Side-chain swaps in a nanobody against a DC-UbP/UBTD2 domain

The target was the DC-UbP/UBTD2 N-terminal domain-containing protein from Pentapetalae.

Target sequence: MGCAGSSQAKGDGSAKKIRKPKPWKHPQPITNSQLVQLREEFWDTAPHYGGRKEIWDALRAAAEADINLAQAIVDSAGVIIQNPDMTVCYDERGAKYELPKYVLSEPTNLIQEG

Starting nanobody, numbered sequentially along the chain: QVKLEESGGGLVQAGGSLRLSCAASGRDFSTKAFGWFRQTPGKERELVAAIIGAGDITHYADSVKGRFTISRDNAKSTVYLQMNSLKPEDTAVYYCAASRLYSDNSYWGPGTQVTVSS

All structures and binding effects were computed, and would need confirming by experiment.

1. For this binder, K32R with D104Y was predicted to be binding-neutral, and the starting design remained the incumbent. K32 in CDR1 had only grazed target E64, and D104 in CDR3 had grazed target I67 and N68. The variant had no reliable pose, so any new contacts were unknown.

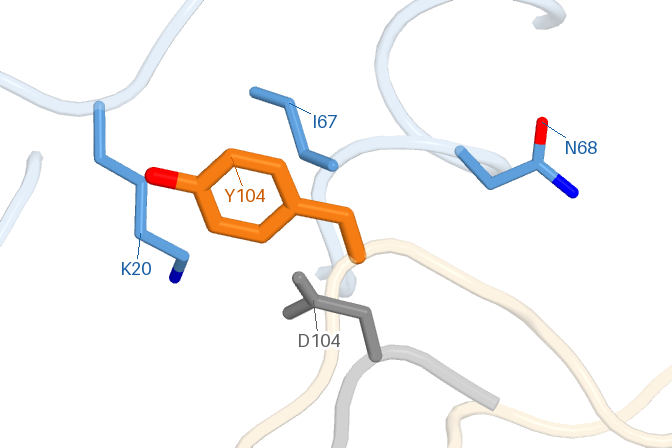
D104Y near target K20, I67 and N68, with the old side chain gray, the new one orange and target residues blue, as in all the close-ups. The close-ups each come from a single predicted structure, whose polar contacts are dashed; the text follows the consensus of the predictions, so the two can differ.

2. The binder with G35S and S99P was predicted to underperform the incumbent. G35 in CDR1 had lain at the edge of target L69, while S99 in CDR3 had rested against target D66 and L69. No dependable pose emerged. Serine adds bulk and proline constrains the backbone, and either might have disturbed the fit.

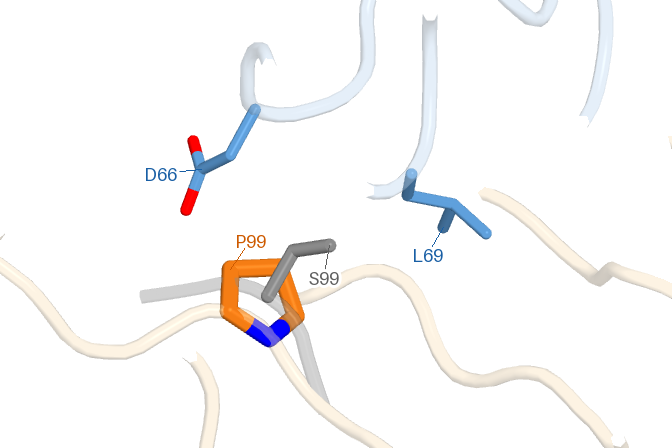
S99P laid onto the earlier pose, with target D66 and L69.

3. Here R100Y lowered predicted binding. The CDR3 arginine had made only slight contact with target D66, and the tyrosine variant could not be placed with confidence. Losing a positive charge near an aspartate might have mattered in this design, although no salt bridge had been seen.

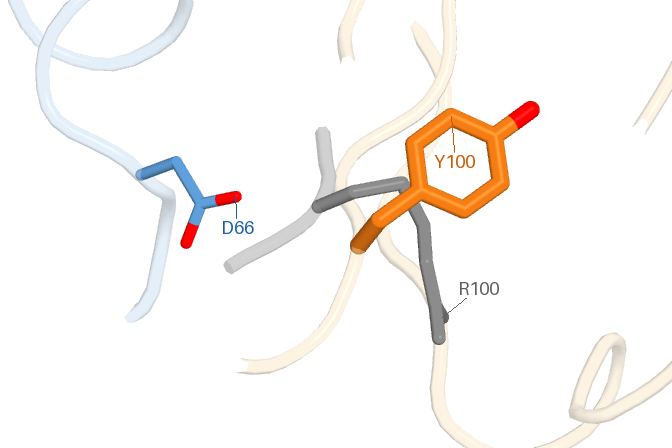
R100Y laid onto the earlier pose, with target D66.

4. By the model's reckoning, the F34L and S106R variant was a weaker binder than the incumbent. F34 in CDR1 had brushed target L69, and S106 in CDR3 had brushed target N68. With the new pose uncertain, these marginal contacts did not explain the loss.

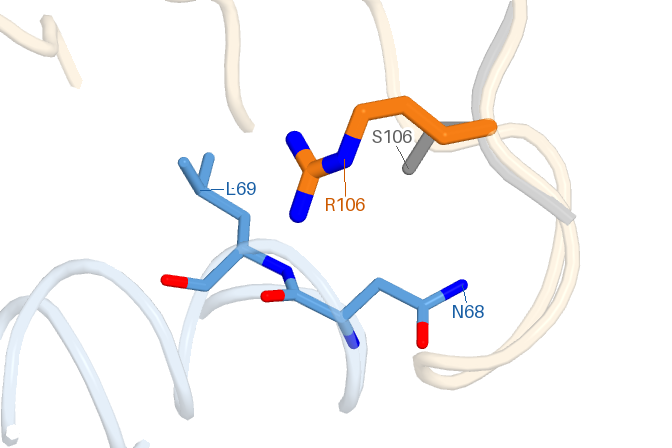
S106R laid onto the earlier pose, with target N68 and L69.

5. Against the incumbent, H59V with S99R was predicted to be weaker. H59 in CDR2 had packed against target I73, S76 and A77 and hydrogen-bonded to S76, a bond that valine's side chain cannot make. Arginine also put a long chain where serine had met target D66 and L69. Either swap could have been responsible, and the pose was unresolved.

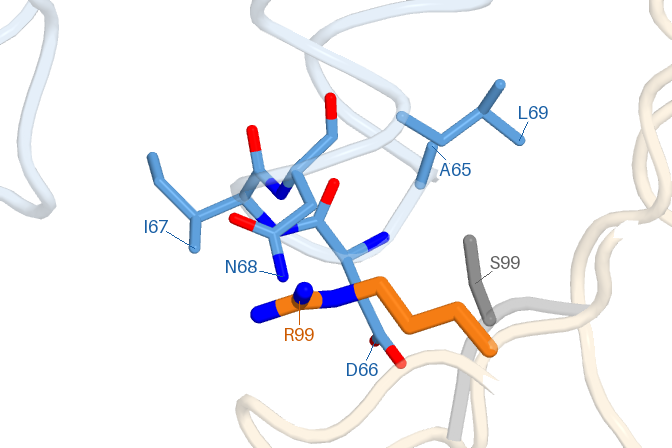
S99R laid onto the earlier pose, with target A65, D66, I67, N68 and L69.

6. Computed binding after G35T and S99Y was worse than that of the incumbent. Both swaps enlarged small residues that had bordered target L69. Crowding was a plausible cause, but the variant gave no trustworthy pose in which to check it.

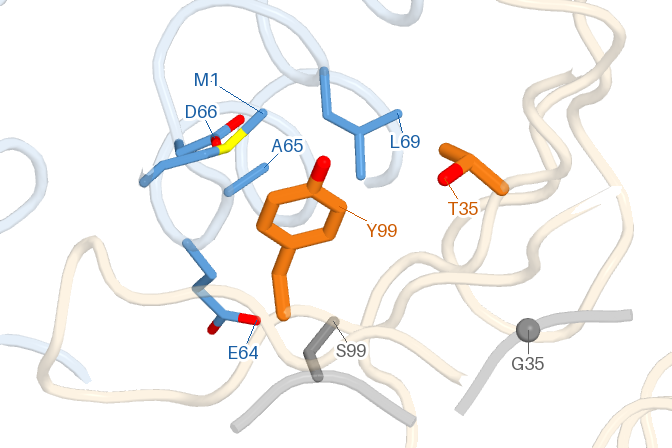
S99Y and G35T, with target E64, A65, D66 and L69.

7. For this binder, G55S with I57T was predicted to hinder binding. In CDR2, G55 had made no lasting contact, whereas I57 had lain against target R60 and A61. Threonine is smaller and more polar, so it might have covered that helical surface less well, though the pose was uncertain and neither swap was tested alone.

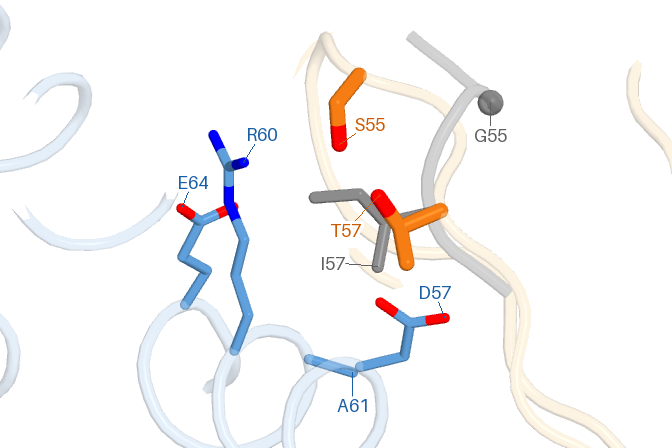
I57T and G55S laid onto the earlier pose, with target D57, R60, A61 and E64.

8. The binder with S99N and R100F underperformed the incumbent in the prediction. These CDR3 swaps enlarged the residue against target D66 and L69 and removed the positive charge beside D66. No reliable pose was obtained. The result echoed earlier losses at both positions without separating them.

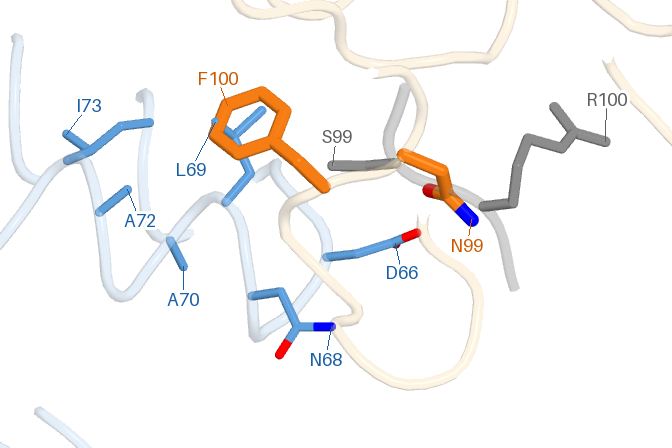
S99N and R100F laid onto the earlier pose, with target D66, N68 and L69.

9. Here I57V with Y102Q raised predicted binding, and this variant became the incumbent. Valine kept the nonpolar contact with target R60 and A61, while CDR3 position 102 had no persistent contact before or after. The pose shifted, bringing binder A50 against target L69. The shorter valine might have allowed this, but the gain belonged to the pair.

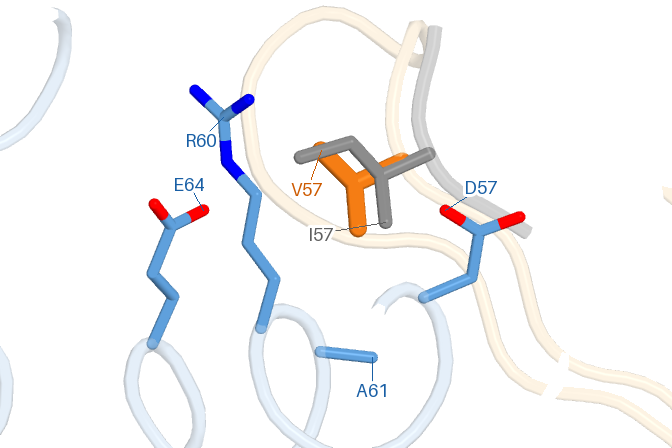
I57V, with target D57, R60, A61 and E64.

10. By the model's reckoning, the I52G variant was a far stronger binder than the incumbent, and it was carried forward. I52 in CDR2 had pressed against target A61, E64 and A65, whereas glycine only skimmed A61 and E64. The pose shifted again: the backbone of binder G53 and G55 hydrogen-bonded to target E64, binder A33 settled on target A65, and binder A50 left target L69. The isoleucine had probably acted as a spacer, keeping the loop's backbone from the glutamate.

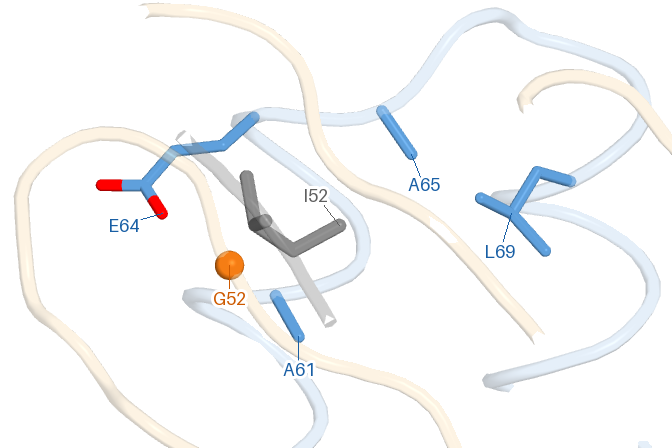
I52G, with target A61, E64, A65 and L69.

11. Against the incumbent, A98P with S99A was computed to be about equivalent, and it was not kept. In CDR3, position 98 remained marginal, while alanine at 99 gave up the serine's packing on target D66 and its hydrogen bonds to D66 and N68. Binder G55 also lost its bond to target E64. New contacts perhaps compensated: binder A33 packed on E64 and formed a backbone-to-backbone hydrogen bond with it, and binder D56 made a salt bridge with target R60.

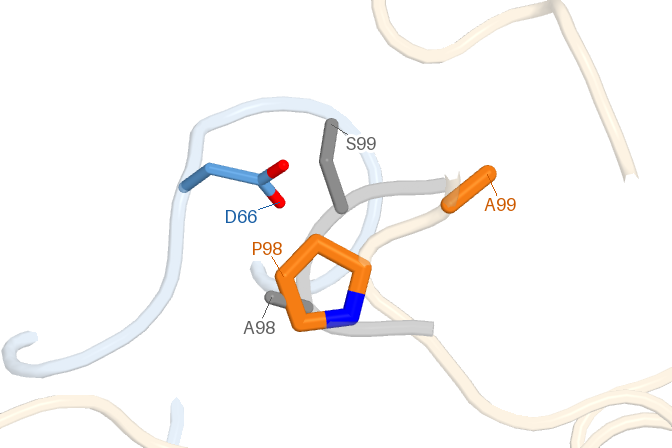
S99A and A98P near target D66, with the old binder laid onto the new pose.

12. Predicted binding after A33K was far worse than that of the incumbent. The CDR1 alanine had sat against target A65, in the loop between helices, and the lysine variant had no dependable pose. So close an alanine-to-alanine fit probably left no room for a long, charged side chain.

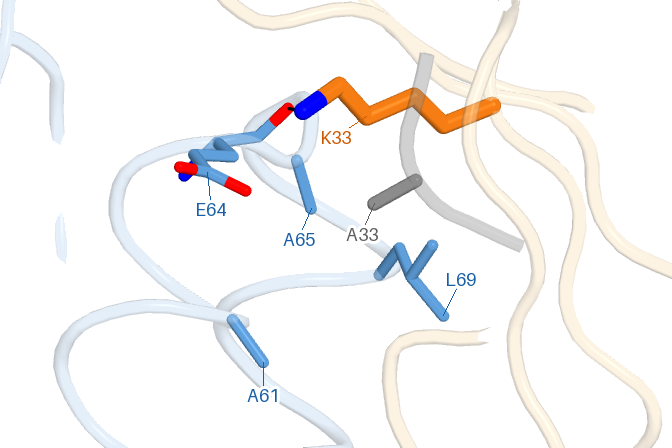
A33K, with target A61, E64, A65 and L69.

13. For this binder, F34Y with G55N was modelled as binding-neutral, so the incumbent stood. Position 34 still only brushed target L69, while N55 traded the glycine's backbone bond to target E64 for packing on target R60. Binder S99 gained contact with target A65 and a hydrogen bond to the backbone of target D66, and the backbone of binder R100 also bonded to D66. Gains and losses appeared to balance.

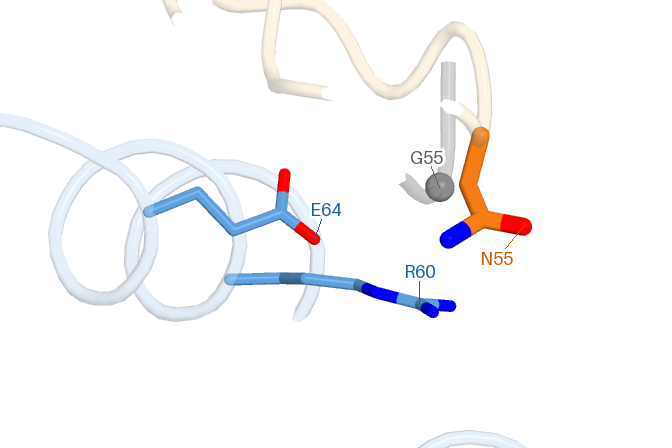
G55N, with target R60 and E64.

14. The binder with G53P and S99A was predicted to match the incumbent, without replacing it. Proline, which lacks an amide hydrogen, packed on target E64 instead of bonding to it, and binder G55 lost its bond there too. A99 touched target D66 without the serine's hydrogen bonds. Binder D56 formed a salt bridge with target R60 but approached the like charge of E64. As in step 11, the serine's hydroxyl seemed dispensable.

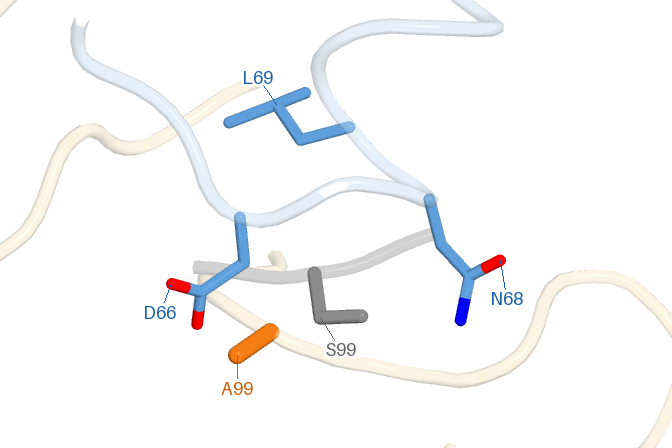
S99A, with target D66, N68 and L69.

15. Here A33D with A54R lowered computed binding sharply, and no reliable pose remained. Binder A54 in CDR2 had only grazed target E40, R60 and E64, while binder A33 had rested on target A65. A charge at 33 was again a plausible cause, given step 12, but an arginine near target R60 could also have contributed.

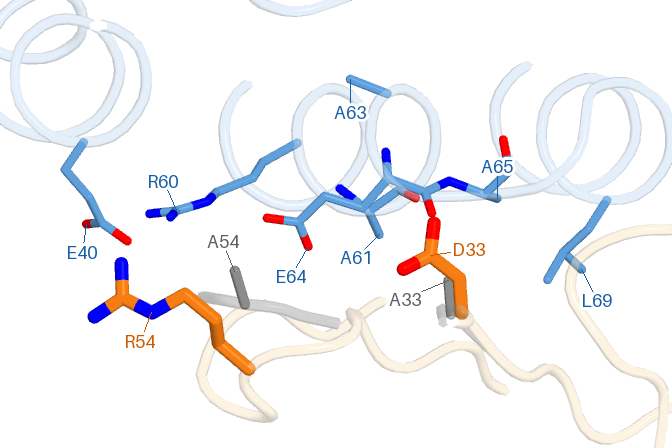
A33D and A54R laid onto the earlier pose, with target E40, R60, E64 and A65.

16. By the model's reckoning, the H59Y and A98F variant was a far weaker binder than the incumbent. Tyrosine kept the histidine's packing on target A58, I73, S76 and A77 and its bond to S76, and added hydrogen bonds to the backbone of S76 and A77. F98 only grazed target D66, losing the alanine's slight contact with target L69, and binder G55 lost its bond to target E64. These contacts did not explain so large a drop.

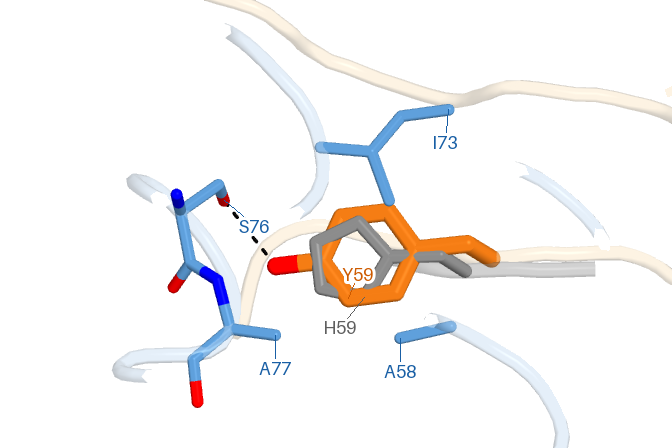
H59Y, with target A58, I73, S76 and A77.

17. Against the incumbent, G55D with V57I was predicted to be equivalent, and it was set aside. Isoleucine covered target D57, R60 and A61 just as valine had. Aspartate replaced the backbone bond to target E64 with a salt bridge to target R60, but repulsion from E64 might have offset it. Binder A54 now packed on E64 and bonded to it through the backbone, and the backbone of binder R100 bonded to target D66.

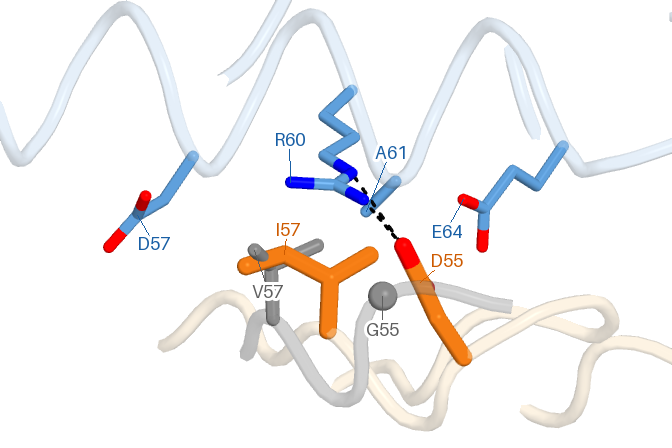
V57I and G55D, with target D57, R60, A61 and E64.

18. Predicted binding after G55S and R100Y was better than that of the incumbent, and both swaps were kept. Where glycine had offered only a backbone bond to target E64, serine both hydrogen-bonded to E64 and packed on target R60. Y100 gave up the arginine's packing on target N68 and merely brushed target D66. A small, neutral hydroxyl seemed well suited between opposite charges, though its effect was not isolated. Both swaps had featured in predicted losses in steps 3 and 7, so their value probably depended on the surrounding sequence and pose.

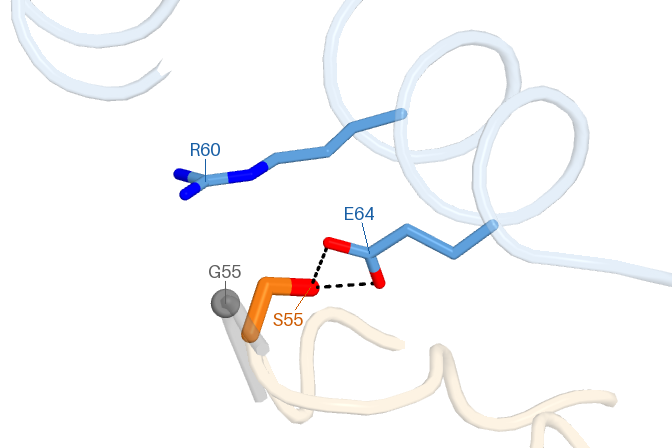
G55S, with target R60 and E64.

19. For this binder, A50F with S103H was predicted to hinder binding greatly, and the incumbent stayed. In CDR2, A50 had touched target I73, and phenylalanine also reached target A61, A65 and L69. In CDR3, position 103 moved its slight contact from target N68 to D66. Binder A33 lost target A65, binder H59 lost target A58, and binder D62 neared the like charge of target E54. Binder S99 exchanged packing on D66 for a hydrogen bond, and binder S106 met L69. The ring might have wedged the surfaces apart despite its wider contacts.

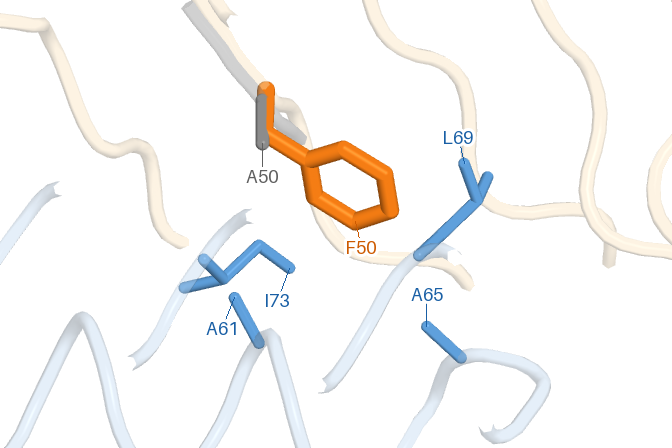
A50F, with target A61, A65, L69 and I73.

The best design came from step 18 and carried I52G, G55S, I57V, R100Y and Y102Q. It was predicted to bind far better than the start, with a confidently modelled interface.

Final sequence: QVKLEESGGGLVQAGGSLRLSCAASGRDFSTKAFGWFRQTPGKERELVAAIGGASDVTHYADSVKGRFTISRDNAKSTVYLQMNSLKPEDTAVYYCAASYLQSDNSYWGPGTQVTVSS

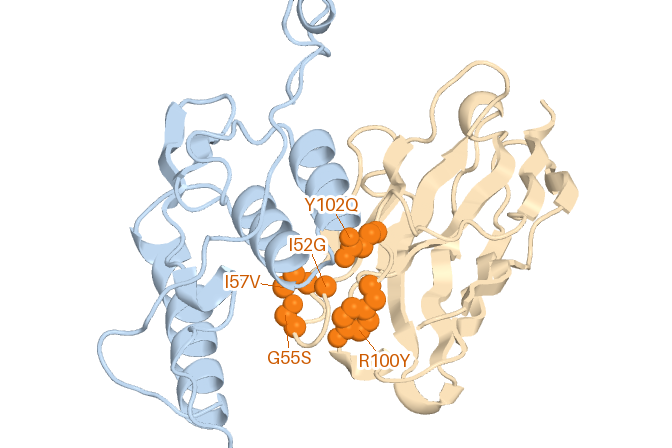
The final complex, with the target pale blue, the binder pale orange and the side chains that differ from the start as orange spheres.

The predictions favored a binder that lay close against the target's helices. In CDR2, this meant glycine at 52, hydrogen bonds from the G53 backbone and S55 to target E64, and an aliphatic residue at 57 against target D57, R60 and A61. Binder H59 covered target A58, I73, S76 and A77 and bonded to S76. The framework, never varied, supplied hydrophobic F37 and L47 against the patch formed by target L69, A72 and I73, and a salt bridge from binder K65 to target E54.

The predictions also favored small residues at the tight spots: binder A33 on target A65, binder A50 on target I73, and serine or alanine at 99 beside target D66. They argued against isoleucine at 52 and a charged side chain at 33 and, less firmly because the swaps came in pairs, against bulk at 50 or 99 and replacing H59. Close fit appeared to matter more than added contacts.